Our target was a protein annotated as carbon monoxide dehydrogenase from an Acidobacteriota bacterium, possibly just one domain of it. Its site paired a glycine, proline and phenylalanine, where a loop ran into a strand, with a neighbouring helical surface.

The target sequence was: MLVNLTHTLTLATTQQDAWNLLRDTKRLAALIPSVESVTPVDVEKHVARIVERVGPFRLSLKLEVKIVQAVEPSLLQAELSGADSHGQNRLSGTICAELKKASSAGTLLSMDSRVEVTGTLATLGAAPIRRRANELFAQFAERLQGQFSPAGKESSS

The 92-residue starting minibinder was: SLELLYEAILNYADMENFSDNFKKAFKEAIRDVFKYLKSGNYTLDEFKKKAMELFKEKSKKYGLTSEELNDEAKNFFKEAILVLYEIKEAEQ

The predicted pose of the binder on its target:
């Protein structure tokens, strides 16, 4: 089952500062609510452990994430693949992050995610998975915007 | 599909760390909920009320203790019936 997600976010910072955060794996992972740990395993390759709930299903996922393209300071593309701890679900796909100068004094982050889901989780259909992913992105967006504001709430966007 | 989700919920219950009596009560309740869901059209509130009645009936049948019926166990049943309702509504 294919799940497509598109999100945009305006950051109150320069394109280079936004890029530097996206390339800092520890700092980035700390902003993602479901990530328990991130461990480097090779150049541009990490293993992320993710704990999540979608409907009645609790998931413990081990995902390999590999950066396959990096065009500083504008484009970051990653491939992801993995499974849950019981082998009931498999995920594979791509995440593309693009940074552009906004018309105001800020940076626009565009994210396009394409994930193939197989196994038990796929029985839910795409809508519950998309809803949960959108909730996670909203939390991530709030935390990410907070990185570029002294109080995390001063920018009214 | 509704049938695939129903089977996935039953199989997932066996993977959870619940008591054997809970697993039996849960599976019987989910089977009865599935039959009820397929037999007609109901509001979400009507469906939830009936589903909770069926769960209480099976909980009594298997003599579940309050420890076995903790918040996690109750939430698991509530989430299961909600996704079954949602996928049936989406297929109509």
């Amino acid at each position: 089952m294919l799940v497509n997600l598109t999100h945009t976010l305006t950051l109150a910072t320069t394109q280079q500062d936004a890029w530097n955060l996206l390339r800092d794996t520890k700092r980035l992972a700390a902003l993602i609510p479901s990530v328990e740990s991130v461990t480097p395993v090779d150049v541009e390759k990490h293993v992320a452990r993710i704990v999540e709930r979608v409907g009645p299903f609790r998931l413990s996922l081990k995902l390999e994430v590999k950066i396959v393209q990096a065009v500083e300071p504008s484009l970051l593309q990653a491939e992801l693949s993995g499974a849950d701890s019981h082998g009931q679900n498999r995920l594979s796909g791509t995440i593309c992050a693009e940074l552009k100068k906004a018309s105001s004094a800020g940076t626009l982050l565009s994210m396009d995610s394409r994930v193939e889901v197989t196994g038990t989780l796929a029985t839910l259909g795409a809508a519950p998975i998309r809803r949960r992913a959108n909730e996670l992105f909203a939390q991530f967006a709030e935390r990410l915007q907070g990185q570029f504001s002294p109080a995390g709430k001063e920018s009214s966007s | 599909s509704l049938e695939l989700l129903y089977e996935a919920i039953l199989n997932y219950a066996d993977m959870e760390n619940f008591s054997d009596n809970f697993k039996k009560a849960f599976k019987e309740a989910i089977r009865d909920v599935f039959k009820y869901l397929k037999s007609g059209n109901y509001t979400l509130d009507e469906f939830k009320k009936k589903a909770m009645e069926l769960f209480k009936e099976k909980s009594k049948k298997y003599g579940l203790t309050s420890e076995e019926l903790n918040d996690e166990a109750k939430n698991f049943f509530k989430e299961a019936i909600l996704v079954l309702y949602e996928i049936k509504e989406a297929e109509q």

Every structure and outcome here was predicted by computer, and none was checked by experiment.

At the start, the binder's first helix laid Leu5, Ala8, Ile9 and Tyr12 across the target's Phe57, Thr123 and Leu124. From its fourth helix, Phe76, Glu79 and Val83 gathered around target Pro56, while Glu86 formed a salt bridge with target Arg131.

## Candidate 1: S1A and E79L

Given S1A and E79L, the candidate was expected to bind far more weakly than the running best, our starting design. Binder Ser1 had only grazed target Thr123, whereas Glu79 had rested on target Gly55 and Pro56. Afterwards, the binder could not be placed reliably. That made E79L the likelier culprit, though the swaps came together, and neither was kept.

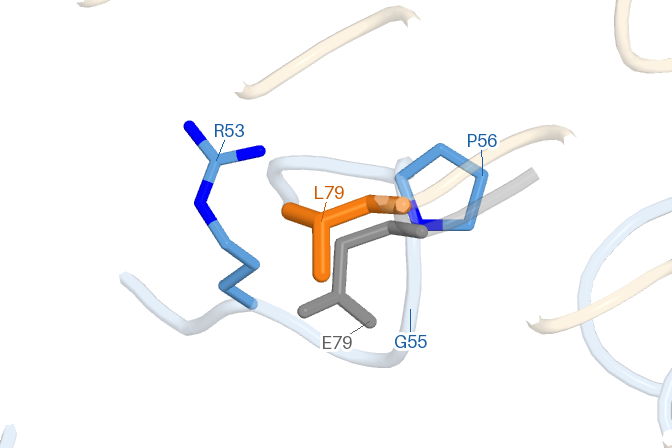
E79L is shown with the old side chain in gray, the new one in orange, and target Arg53, Gly55 and Pro56 in blue. The close-ups each come from a single predicted structure, whose polar contacts are dashed; the discussion ignores those that don't recur across predictions.

## Candidate 2: E79V and E86D

For E79V with E86D, the predicted verdict was a greatly impaired binder. No trustworthy pose emerged. Valine put a short, branched group beside target Gly55 and Pro56, and aspartate, one carbon shorter than glutamate, may have struggled to reach target Arg131.

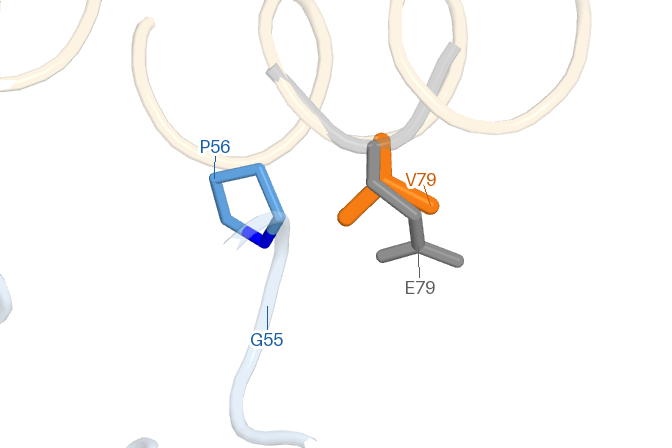
E79V, laid onto the earlier design's pose, appears beside target Gly55 and Pro56.

## Candidate 3: A8I and E79Y

With A8I and E79Y, modelled binding worsened sharply. Binder Ala8 had sat against target Thr123, and Glu79 against the target's Gly55 and Pro56. Both swaps added bulk, so crowding might explain why the model found no convincing complex.

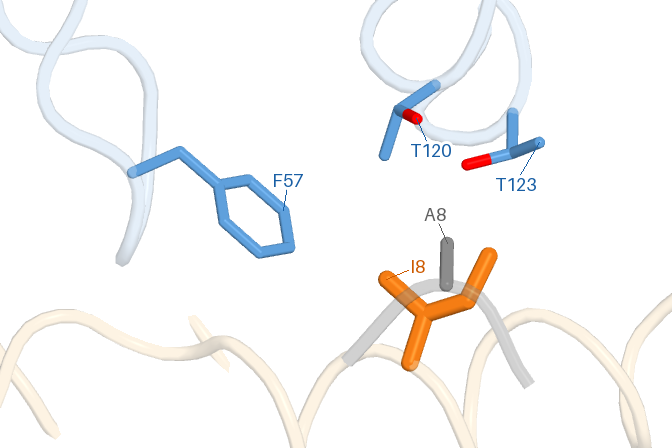
A8I is shown with target Phe57, Thr120 and Thr123.

## Candidate 4: L5K and E79L

L5K with E79L, compared with the running best, was predicted to reduce affinity greatly. Binder Leu5 had nestled among target Phe57, Thr123 and Leu124, where burying a charged lysine would probably be costly. The pose became uncertain, but that had also happened when E79L appeared without L5K.

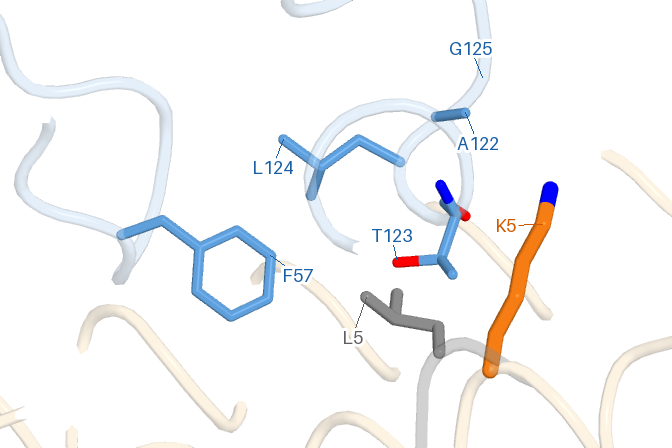
L5K, laid onto the earlier design's pose, appears with target Phe57, Thr123 and Leu124.

## Candidate 5: L4S and F76K

Per the model, L4S with F76K probably left affinity about unchanged. Binder position 4 still just brushed target Thr123. Lys76 kept phenylalanine's contact with target Pro56 and added a hydrogen bond to its backbone, but brought a positive charge near target Arg53.

Elsewhere, binder Ala8 gained target Phe57. Binder Tyr12 traded its hydrogen bond to the target's Arg58 backbone for contact with Gln88 and Thr120, and binder Met15 left target His86 and Gln88. Gains and losses may have cancelled, and the starting design remained the running best.

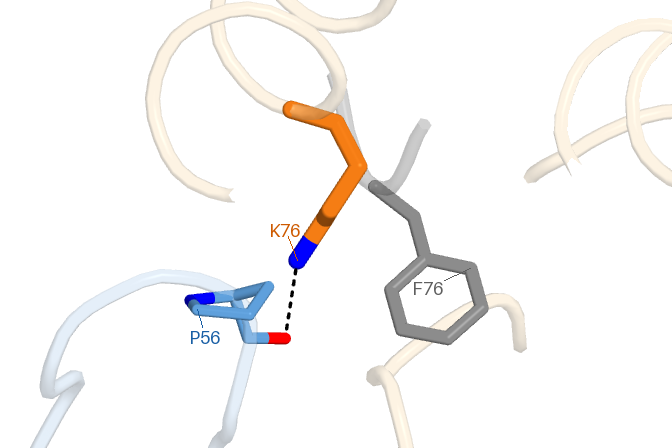
F76K is shown beside target Pro56.

## Candidate 6: L5F and E79Q

The computed effect of L5F with E79Q was much weaker engagement. Binder Phe5 kept target Phe57 and Leu124 but lost Thr123, and Gln79 made no lasting contact. The binder shifted, losing its Tyr12 hydrogen bond and its Met15 contacts. Either the larger ring or the missing charge could have moved it.

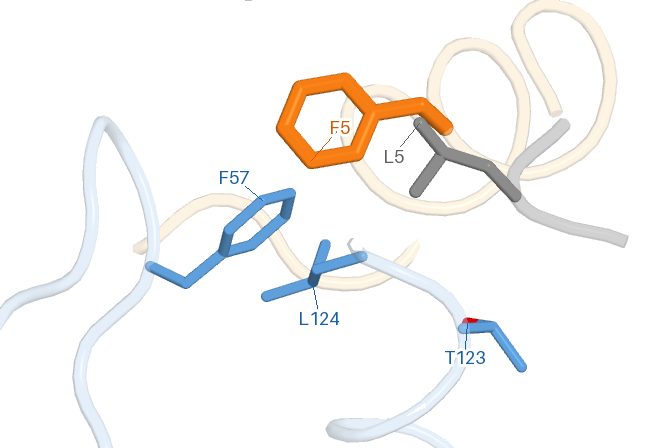
L5F is shown among target Phe57, Thr123 and Leu124.

## Candidate 7: M15H and E79N

Given M15H and E79N, the candidate was expected to fall short of the running best. Binder Met15 had leaned on target His86 and Gln88, whereas His15 hydrogen-bonded to Gln88. Asn79 still touched target Gly55 and Pro56. Perhaps the new bond did not repay the lost packing, or perhaps glutamate's charge mattered.

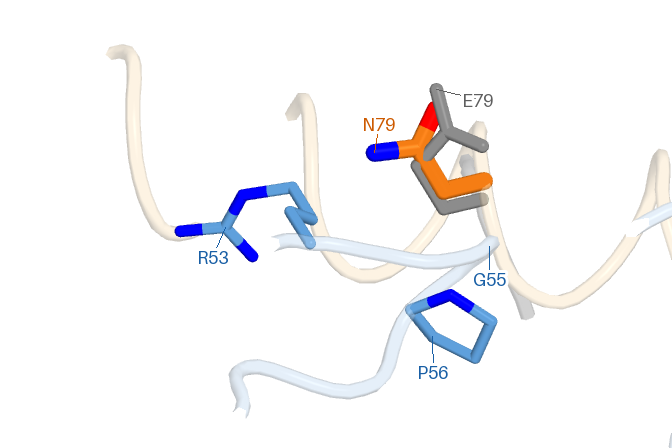
E79N is shown with target Arg53, Gly55 and Pro56.

## Candidate 8: L5Q and V83I

For L5Q with V83I, the model's verdict was a far poorer binder. Binder Leu5 and Val83 had both touched target Leu124, one also reaching Phe57 and the other Pro56. Now no dependable arrangement appeared. Glutamine made a greasy contact polar, and isoleucine added a carbon where space may have been tight.

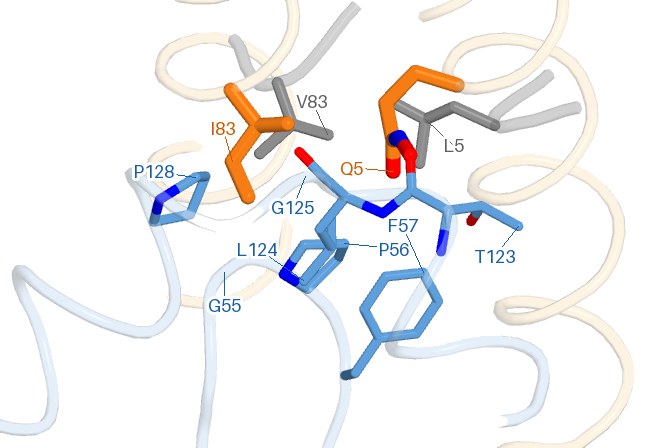
V83I and L5Q are shown with target Pro56, Phe57, Thr123 and Leu124.

## Candidate 9: F76T and V83Y

With F76T and V83Y, predicted binding fell steeply. Both original side chains had lain against target Pro56, and the candidate had no clear pose. Threonine may have covered too little of the proline, while tyrosine may have overfilled the space between target Pro56 and Leu124.

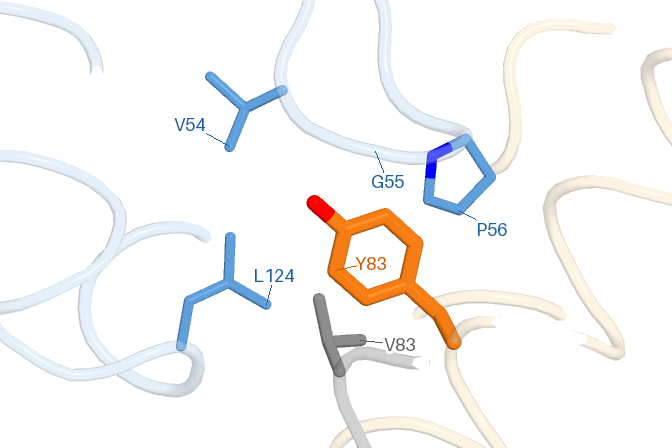
V83Y is shown with target Val54, Gly55, Pro56 and Leu124.

## Candidate 10: A8F and F76Y

A8F with F76Y was predicted to leave affinity far below that of the running best. The binder's placement was again unresolved. Tyrosine added only a hydroxyl near target Pro56, whereas phenylalanine put a whole ring where alanine had met target Thr123. Crowding at binder position 8 seemed plausible, though unproven.

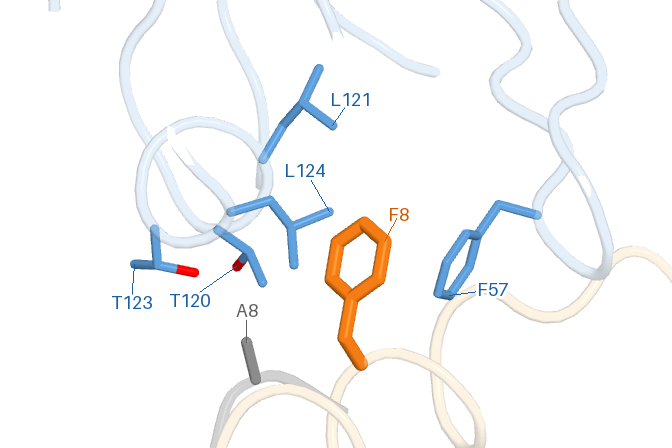
A8F is shown with target Phe57, Thr120, Thr123 and Leu124.

## Candidate 11: L4H and I87R

Per the model, L4H with I87R probably boosted affinity. Binder His4, like leucine, only skimmed target Thr123. Arg87 kept isoleucine's faint contacts with target Thr123 and Leu124 and also brushed Gly125. Polar side chains may have suited this rim, but such light contacts did not explain the gain. Both swaps entered the running best.

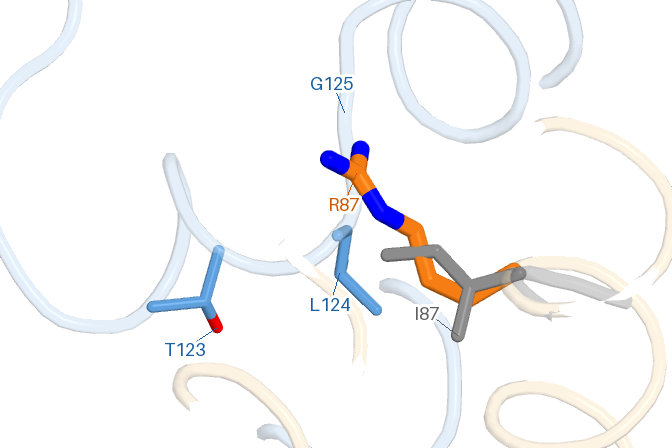
I87R is shown with target Thr123, Leu124 and Gly125.

## Candidate 12: Y12W and R87T

The modelled effect of Y12W with R87T was reduced engagement. Binder Trp12 spread over target Phe57, Leu59, His86, Gln88 and Thr120, but gave up tyrosine's hydrogen bond to the Arg58 backbone. Thr87 lost arginine's light touch on the target. Broader contact had not made a better candidate, and both swaps were dropped.

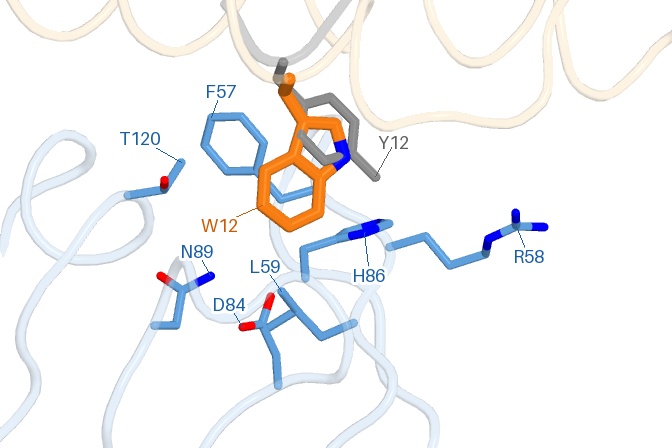
Y12W is shown with target Phe57, Arg58, Leu59, His86 and Thr120.

## Candidate 13: Y12Q and E91L

Given Y12Q and E91L, the candidate was expected to surpass the running best in binding. Where binder Tyr12 had engaged target Phe57 and the Arg58 backbone, Gln12 lay against target Thr120 and hydrogen-bonded to it. Binder position 91 had no stable contact before or after.

Binder Asp14 now touched target Arg58 and made a backbone-to-backbone hydrogen bond with Pro56, and binder Ala8 reached target Phe57. Meanwhile, binder Met15 left target Gln88, and binder Glu79 left target Pro56. The slimmer glutamine may have let the binder's loop settle closer. Both swaps were carried forward.

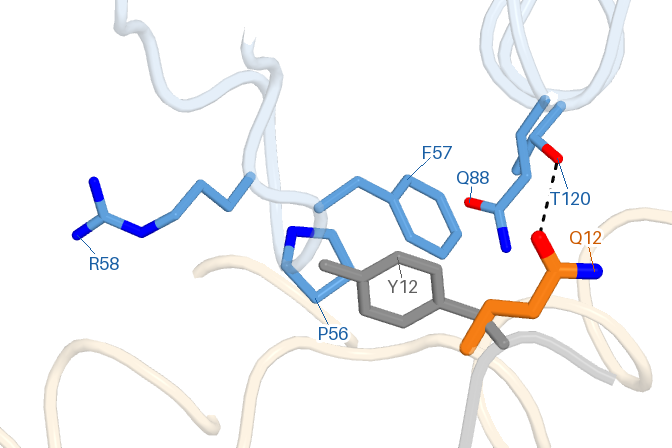
Y12Q is shown with target Pro56, Phe57, Arg58, Gln88 and Thr120.

## Candidate 14: Q12M and V83Y

For Q12M with V83Y, the computed verdict was a severely weakened binder. No credible pose remained. Methionine could not reproduce glutamine's hydrogen bond to target Thr120, and tyrosine was probably too large for valine's seat against target Leu124 and Pro128.

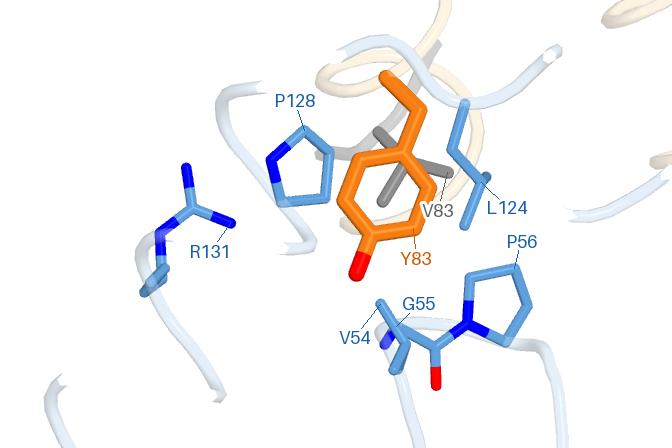
V83Y is shown with target Pro56, Leu124, Pro128 and Arg131.

## Candidate 15: A13F and R87H

With A13F and R87H, predicted binding became far worse. In the running best, binder Ala13 grazed target Pro56 and Phe57, while Arg87 by now touched target Gly125 and hydrogen-bonded to the Thr123 backbone. The candidate could not be positioned with confidence. The ring may have crowded the binder's loop, or histidine may have lacked arginine's reach.

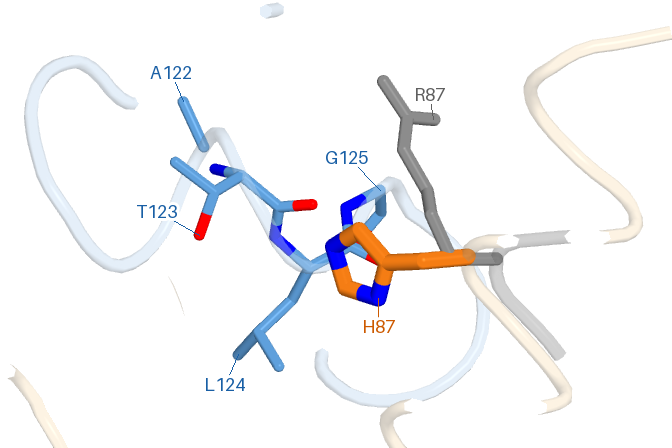
R87H, laid onto the earlier design's pose, appears with target Thr123, Leu124 and Gly125.

## Candidate 16: A13M and R87N

A13M with R87N, compared with the running best, was predicted to cut affinity heavily. Again the binder gained bulk near target Pro56 and Phe57 and lost reach towards Thr123, and again its pose was doubtful. The two explanations could not be separated.

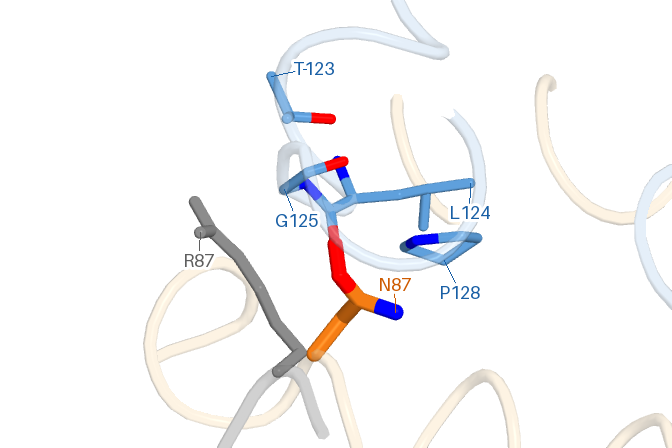
R87N is shown with target Thr123, Leu124, Gly125 and Pro128.

## Candidate 17: F76L and L82A

Per the model, F76L with L82A probably raised affinity. Binder Leu76 still covered target Pro56, so that contact needed no aromatic ring, and Ala82 shed leucine's glancing contact with target Arg131.

Binder His4, Gln12 and Glu86 gained packing against target Thr123, Gln88 and Pro128, respectively. Binder Val83 left target Pro128, and Arg87 lost its hold on target Thr123 and Gly125. The smaller side chains may have allowed a better fit, and both were kept.

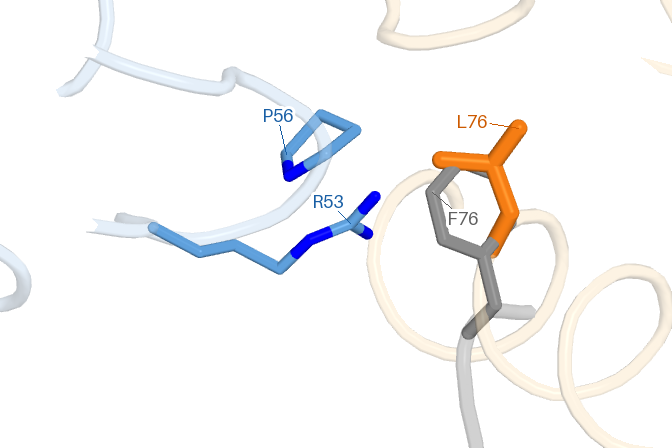
F76L is shown with target Arg53 and Pro56.

## What this target wanted

Candidate 17 was the overall best, predicted to bind far better than the start. It carried L4H, Y12Q, F76L, L82A, I87R and E91L.

Its sequence was: SLEHLYEAILNQADMENFSDNFKKAFKEAIRDVFKYLKSGNYTLDEFKKKAMELFKEKSKKYGLTSEELNDEAKNLFKEAIAVLYERKEALQ

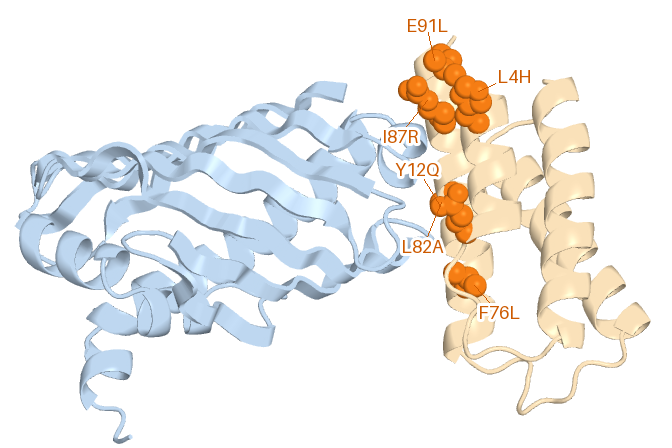
The whole final complex is shown with the target in pale blue, the binder in pale orange, and side chains that differ from the start as orange spheres.

The predictions favored a compact, nonpolar centre. Binder Leu5, Ala8 and Ile9 met target Phe57, binder Leu76, Ala80 and Val83 surrounded target Pro56, and Leu5 and Val83 shared target Leu124.

Around that centre, they favored polar partners. Binder Gln12 hydrogen-bonded to target Thr120, binder Asp14 and Glu86 formed salt bridges with target Arg53 and Arg131, respectively, and binder His4 rested on target Thr123. They also favored keeping binder Glu79, beside target Gly55, and binder Arg87 at the rim. Every candidate that replaced either fared worse, although the contacts did not fully explain why.

Because swaps always came in pairs, the warnings remained inferences. The predictions leaned against a polar or charged residue at binder position 5, a shorter acid at 86, and extra bulk at 8, 13 or 83.